User: The target is the small ribosomal subunit protein bS20 from Chlamydiia: MATKKDGKKAKRPTADKRMIQNEKRRVQNKNFRSKVKTAIKAFDKAAKETNTESVQSTLSAAHALLDKAAKRGIFKLNKTRRTKSRLALRAAAIKA

The starting design is a 90-residue minibinder: PSAETLANVALYYLRQGDEKKFVKASNALLDQVDESELKEIGRKRPELKRYLIKRFGKDDSYIEKDDGEVTEEEVAEVEEMADEYLAALQ

Predicted complex (target, then binder):
């Protein structure tokens, strides 16, 4: 009774798997850039509404995504730092 | 120049009334520091903190596409500004 399906996986990546992983990475980077833009827009909306609680939560979310983008090499380090500093200064200007 | 030097340079030109150089030194500072560094610099320099918030606190240019690479020309300009500040201390 051969329900033994050895080789269910646990194989090392092949050249075809490598190519698929490279394409997946490219798509993931594009989606990640969109996530960053969305997070910054959410912060901007919260800032315009002067909703202090939303400003802090969206600021934290945007900062986390910007850090991840820099770690992955999607954004340059100086761009990331400049953007985070500008968001922080805008949040500091909003007090309520 | 270090973040501390850039902060001093920005404050120096702020007090001189040179808005152009204040903005350039401030941008160089903001490009270099993380959140904790910026907070500490502002604690040490309350006047600089107030003007950074006032000048950049309503700026939404971070939404624009800006590849913001620091050119060698921009680095040289900031270094010249730092040299001018240091000479003024003598």
């Amino acid at each position: 009774m051969a329900t033994k399906k050895d080789g269910k996986k646990a194989k090392r990546p092949t050249a075809d798997k490598r190519m698929i992983q490279n394409e997946k990475r490219r798509v993931q980077n594009k989606n990640f850039r969109s996530k960053v833009k969305t997070a910054i827009k959410a912060f901007d909306k919260a800032a315009k509404e002067t909703n202090t609680e939303s400003v802090q939560s969206t600021l934290s979310a945007a900062h986390a995504l910007l850090d991840k983008a820099a770690k992955r090499g999607i954004f340059k380090l100086n761009k990331t730092r400049r953007t985070k500093s500008r968001l922080a200064l805008r949040a500091a200007a909003i007090k309520a | 120049p270090s973040a501390e030097t850039l902060a001093n340079v920005a404050l120096y030109y702020l007090r001189q009334g040179d808005e152009k150089k204040f903005v350039k030194a401030s941008n160089a500072l903001l490009d270099q520091v993380d959140e904790s560094e910026l907070k500490e610099i502002g604690r040490k320099r309350p006047e600089l903190k107030r003007y950074l918030i006032k000048r950049f606190g309503k700026d939404d240019s971070y939404i624009e596409k800006d590849d913001g690479e620091v050119t060698e020309e921009e680095v040289a300009e900031v270094e010249e500004m730092a040299d001018e500040y240091l000479a003024a201390l003598q």

How does it sit?

Advisor: Every structure and binding outcome here is computed, not measured. The binder lies along a helical, largely basic face of the target. Binder L30, L52, I53 and F56 cover a patch formed by target S85, R86, L89, A92 and A93. Binder D31, D59 and E69 form salt bridges with target R82, R86 and K76, respectively, while binder N27 hydrogen-bonds to target R86. This design is the first baseline.

User: In a binder loop, D60 lies near the like-charged target D44. Y62 rests against target I40, R86, L87 and R90, and hydrogen-bonds to R90. What do D60Y and Y62F do?

Advisor: Together they are predicted to weaken binding. The design has no reliable pose, so its contacts are unknown. Phenylalanine lacks tyrosine's hydroxyl, which may matter, but the bulk added at 60 could also be responsible.

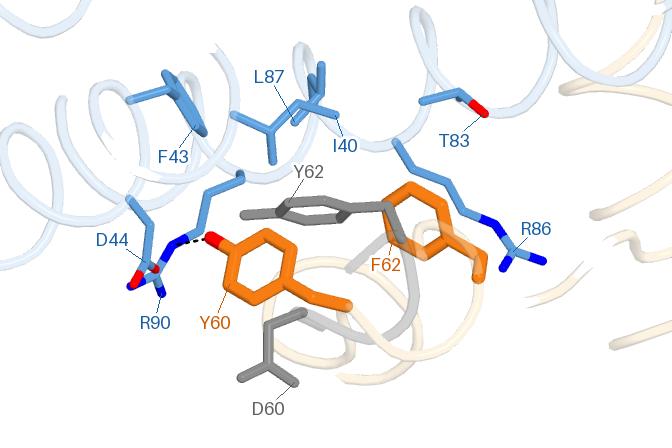
Binder Y62F and D60Y near target I40, D44, R86 and R90, with old side chains gray, new ones orange and target residues blue. Throughout, dashed lines are the polar contacts of just the one model drawn; a bond that most other predictions lack is treated as absent in the text.

User: And Y62L alone, at that same tyrosine?

Advisor: It ranks worse, again without a dependable pose. In this baseline, leucine probably cannot replace the ring's broad packing and hydrogen bonding.

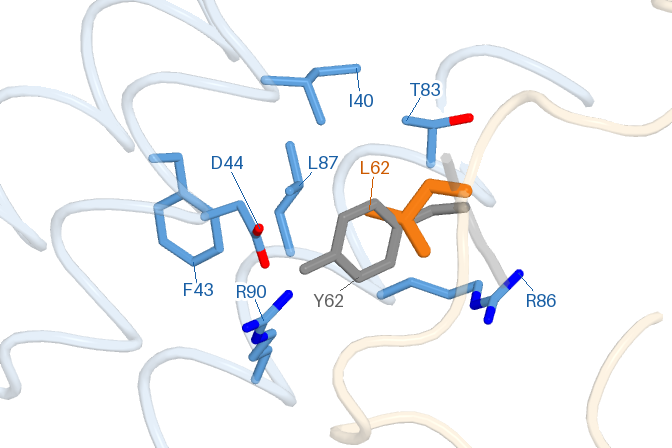
Y62L beside target I40, R86, L87 and R90.

User: Loop residues D59 and E69 pair with target R86 and K76. What about D59N with E69M?

Advisor: That design is predicted to bind far worse, and its placement is uncertain. Each mutation removes a negative charge facing a positive one, a plausible cost, though their shares cannot be separated.

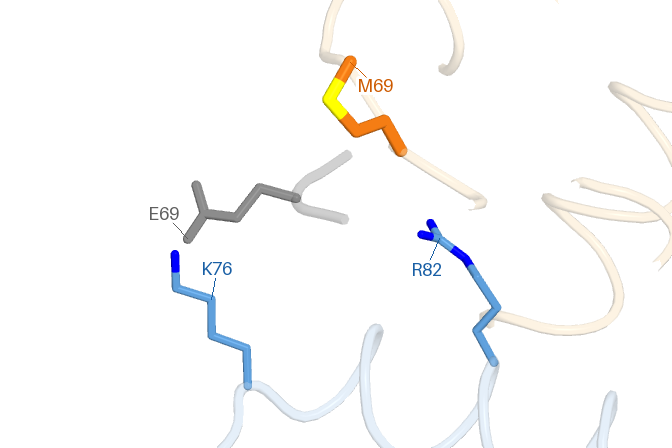
E69M, overlaid on the earlier pose, with target K76 and R82.

User: Binder I53, in helix 4, touches target A92 and A93, while binder A76, in helix 5, has no steady contact. How do I53V and A76E fare?

Advisor: The pair is inferior by the score, with no trustworthy pose. Valine may be too short to reach the two alanines, but the new glutamate could also contribute.

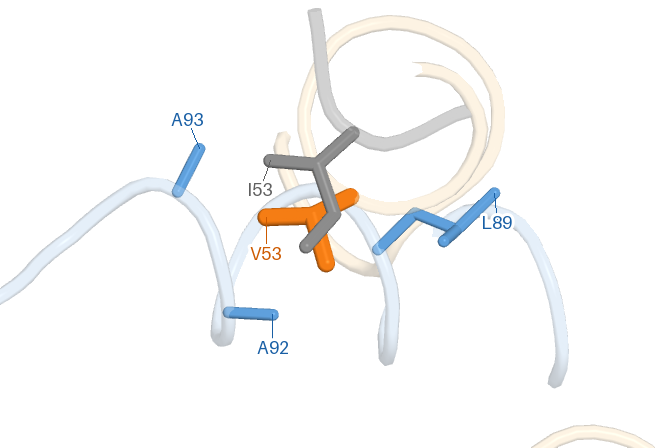
I53V, overlaid on the earlier pose, with target L89, A92 and A93.

User: V75, also in helix 5, has no lasting hold on the target. What does V75Y do?

Advisor: It is predicted to weaken binding. No clear pose emerges, and the contacts do not explain the loss.

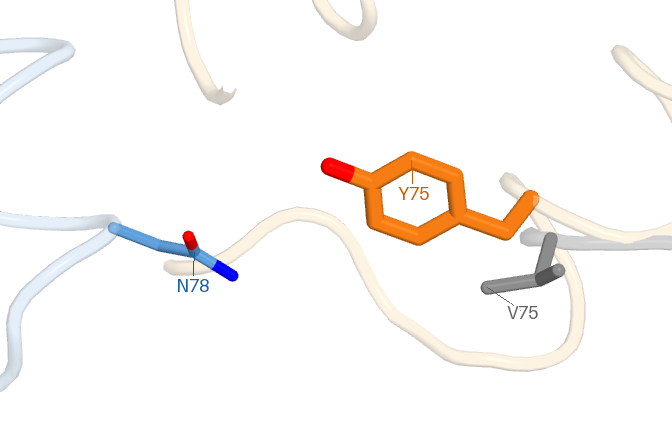
V75Y, overlaid on the earlier pose, near target N78.

User: L30, in helix 2, lies against target S85 and L89. What if L30F accompanies Y62F, at the tyrosine that contacts target R90?

Advisor: The design ranks worse and cannot be placed with confidence. A ring at 30 might crowd the patch, but Y62F is a suspect too.

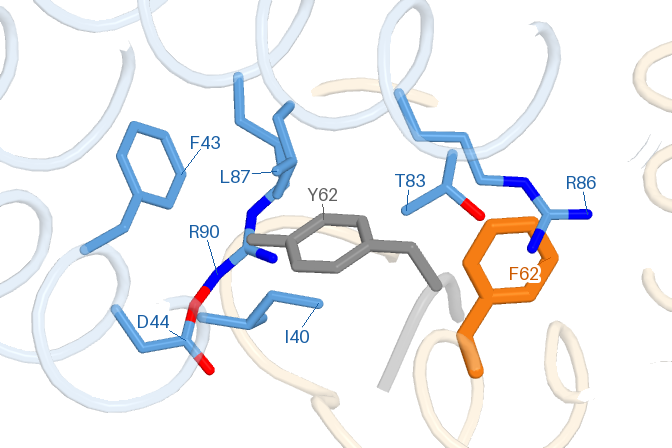
Y62F with target I40, R86, L87 and R90.

User: Loop residue S61 only grazes target R86, and E74, in helix 5, has no steady contact. What about S61E and E74T?

Advisor: They are predicted to bind worse as a pair. The pose is uncertain, and the sparse original contacts offer no explanation.

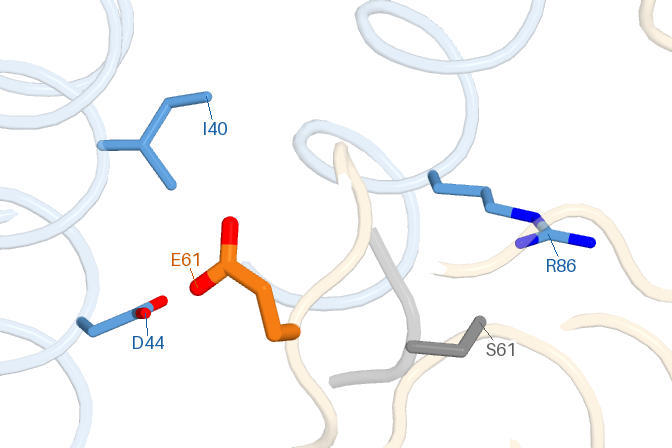
S61E near target I40, D44 and R86.

User: E35, in helix 3, touches and hydrogen-bonds to target H63, and E69 pairs with target K76. What do E35I and E69D do?

Advisor: This design ranks far better and becomes the baseline. I35 packs against target H63 and K84, and D69 keeps the salt bridge. Binder N27 and L30 gain contact with target R82, and binder D31 with target N78, while binder Y62 lets go of target R90. Isoleucine plausibly suits the histidine ring and the lysine's hydrocarbon stem, although neither mutation is tested alone.

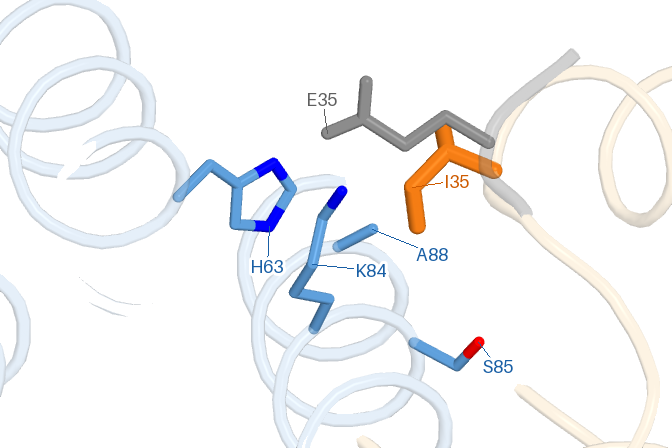
E35I among target H63, K84, S85 and A88.

User: F56, in helix 4, covers target R86 and L89, while loop residue E64 has no regular partner. What happens with F56M and E64F?

Advisor: They are predicted to weaken binding greatly, leaving no reliable pose. Flexible methionine may replace the flat ring poorly, though E64F could share the blame.

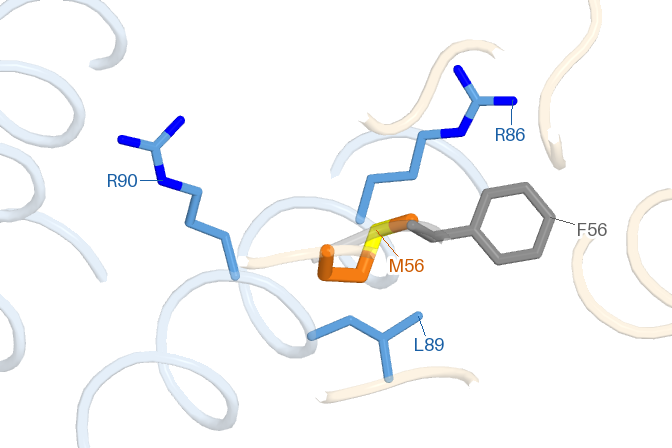
F56M, overlaid on the earlier pose, with target R86, L89 and R90.

User: D31, in helix 2, touches target N78 and pairs with target R82. Y62 now lacks a steady contact. What about D31E and Y62M?

Advisor: The ranking is about level, so the baseline stays. E31 keeps the salt bridge, and M62 brushes target I40. Binder L30 gains a backbone hydrogen bond with target S85, but binder N27 loses its contacts with target R82 and R86. The tyrosine may matter less now that it has disengaged.

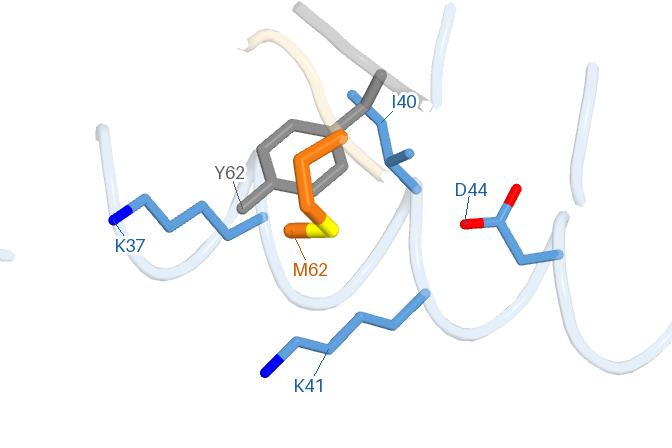
Y62M near target K37, I40, K41 and D44.

User: In helix 4, L52 touches target L89, and K58 has no steady contact. How do L52W and K58I fare?

Advisor: The design is far inferior by the score, and its pose is unresolved. Tryptophan may be too large beside target L89, but K58I's effect cannot be separated out.

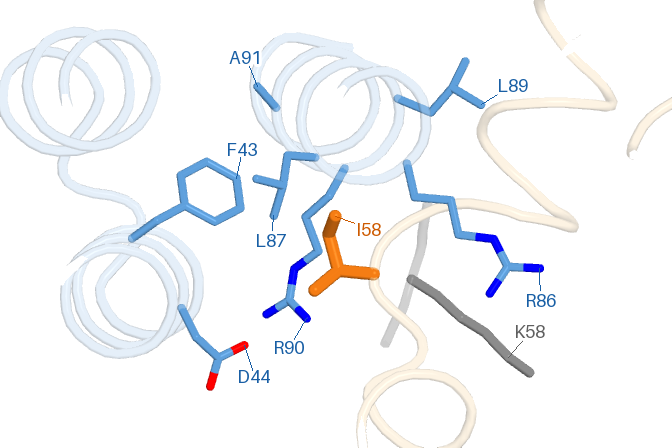
K58I, overlaid on the earlier pose, near target R86, L89 and R90.

User: What about D31A alone, at the aspartate beside target N78 and R82?

Advisor: It is predicted to strengthen binding and is carried forward. A31 packs against both residues. Binder L30 gains a backbone hydrogen bond with target S85, and binder V70 reaches target N78, though binder N27 slips off target R82. The salt bridge is apparently dispensable here, perhaps because a small, helix-favoring residue allows a closer fit.

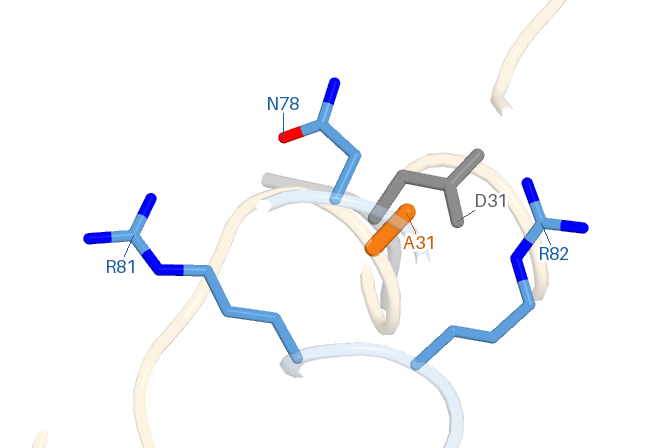
D31A with target N78, R81 and R82.

User: L38, in helix 3, rests on target S85, and F56 on target L89. What do L38I and F56L do?

Advisor: Predicted binding is far worse, with no convincing pose. Both remain hydrophobic, so shape probably matters: isoleucine branches nearer the backbone, and leucine lacks the ring. Either could be responsible.

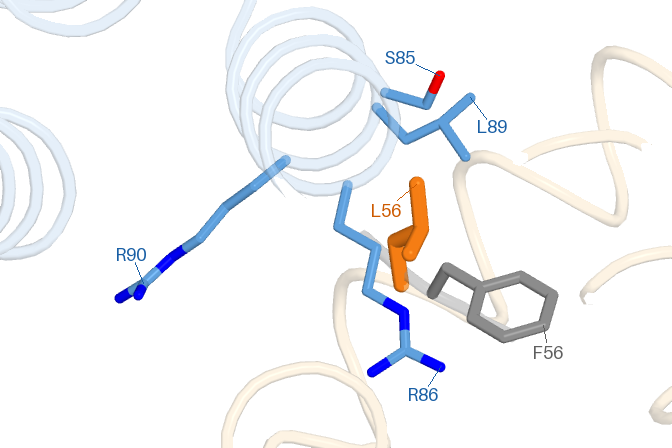
F56L, overlaid on the earlier pose, with target S85, R86, L89 and R90.

User: In the loop, binder I63 touches target L87, and D66 skims target K79. What about I63D and D66Q?

Advisor: The design ranks about the same and is not kept. D63 has no steady contact, and Q66 grazes target R86. Binder D60 and D67 gain backbone hydrogen bonds with target R90 and K79, and D60 escapes target D44. The loop seems to rearrange, with gains offsetting losses.

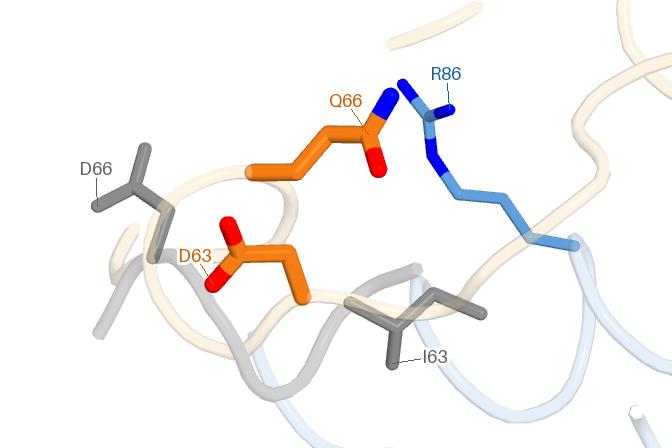
I63D and D66Q near target R86, with the old binder overlaid on the new pose.

User: In the baseline, D60 still sits near target D44, and E64 just reaches target K37. What do D60P and E64A do?

Advisor: The pair is superior by the score and becomes the baseline. P60 has no steady contact, and A64 lightly touches target R90. Elsewhere, binder F56, K58 and D67 gain packing against target R86, A93 and R82, respectively. Relieving repulsion or stiffening the loop may help, but neither mutation is isolated. D60Y also removes that charge in a design that ranks worse, so charge removal is no guarantee.

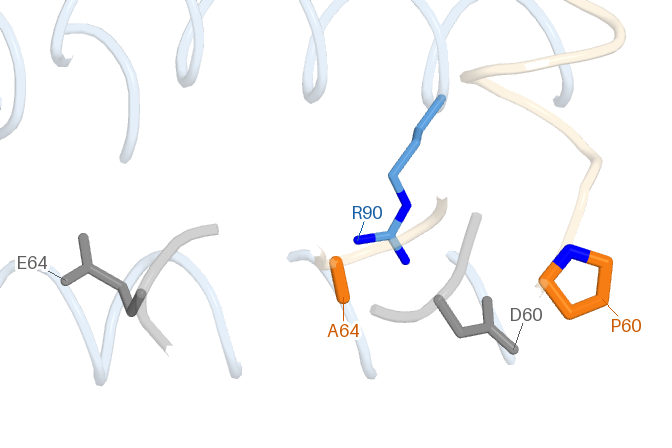
D60P and E64A near target R90, with the old binder overlaid on the new pose.

User: I35 packs against target H63 and K84, and loop residue K65 grazes target R86. What about I35E with K65Y?

Advisor: This ranks far worse. E35 touches target A88 instead, and Y65 finds no steady partner. Binder D67 loses its salt bridge to target R82, and binder Y62 its backbone hydrogen bond with target R86, though binder G68 gains one with R82. The result fits a preference for a hydrophobic residue at 35, although K65Y may contribute.

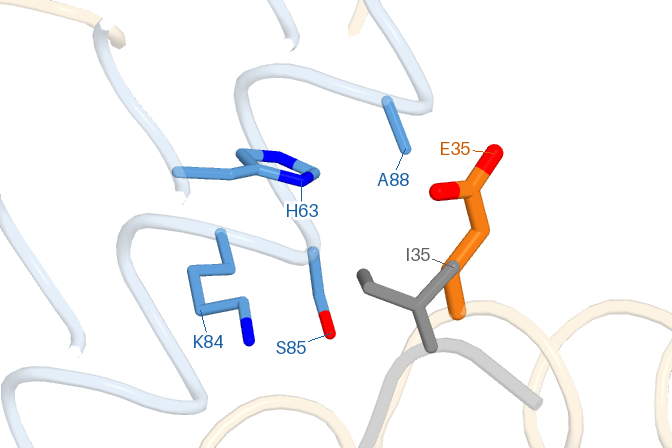
I35E among target H63, K84, S85 and A88.

User: E74 now forms a salt bridge with target R82. What does E74T do alone?

Advisor: It is predicted to bind worse. T74 makes no steady contact, binder A31 loses target R82, and binder F56 loses target R86 and L89. The charge probably helps seat the wider interface. However, the earlier design containing E74T also ranks worse, with no such bridge to lose, so other effects are possible.

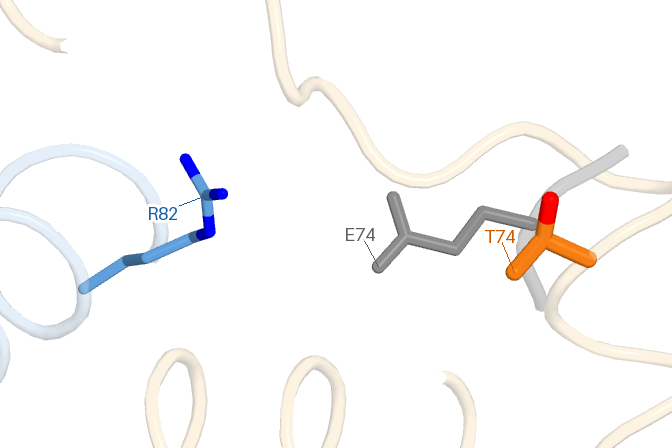
E74T beside target R82.

User: Which design is best overall?

Advisor: The one carrying D31A, E35I, D60P, E64A and E69D. It ranks far better than the start, and its predicted interface is confident.

Its sequence is: PSAETLANVALYYLRQGDEKKFVKASNALLAQVDISELKEIGRKRPELKRYLIKRFGKDPSYIAKDDGDVTEEEVAEVEEMADEYLAALQ

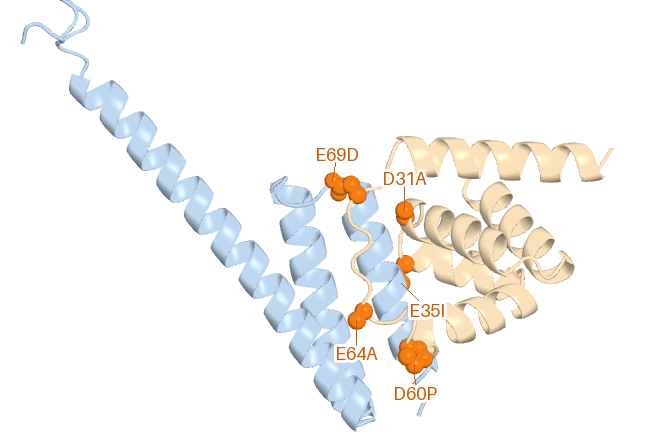
The final complex, with the target pale blue, the binder pale orange and side chains that differ from the start as orange spheres.

User: What does this target want from a binder?

Advisor: The predictions favor close hydrophobic packing from binder L30, L38, L52, I53 and F56 across target S85, R86, L89, A92 and A93. They also favor isoleucine at binder 35 against target H63 and K84, and alanine at binder 31 against target N78 and R82.

Around that patch, the favored design places acids opposite basic residues: binder D69 meets target K76, binder D67 meets target R82 and R86, and binder E74 meets target R82. Binder N27 adds a hydrogen bond to target R86.

The predictions argue against resizing or reshaping the central hydrophobic residues, putting glutamate at 35, or neutralizing 69 or 74. An acid at 60, near target D44, may also be best avoided. Most of this evidence comes from paired mutations, so the preferences at 31 and 74, each tested alone, are the clearest.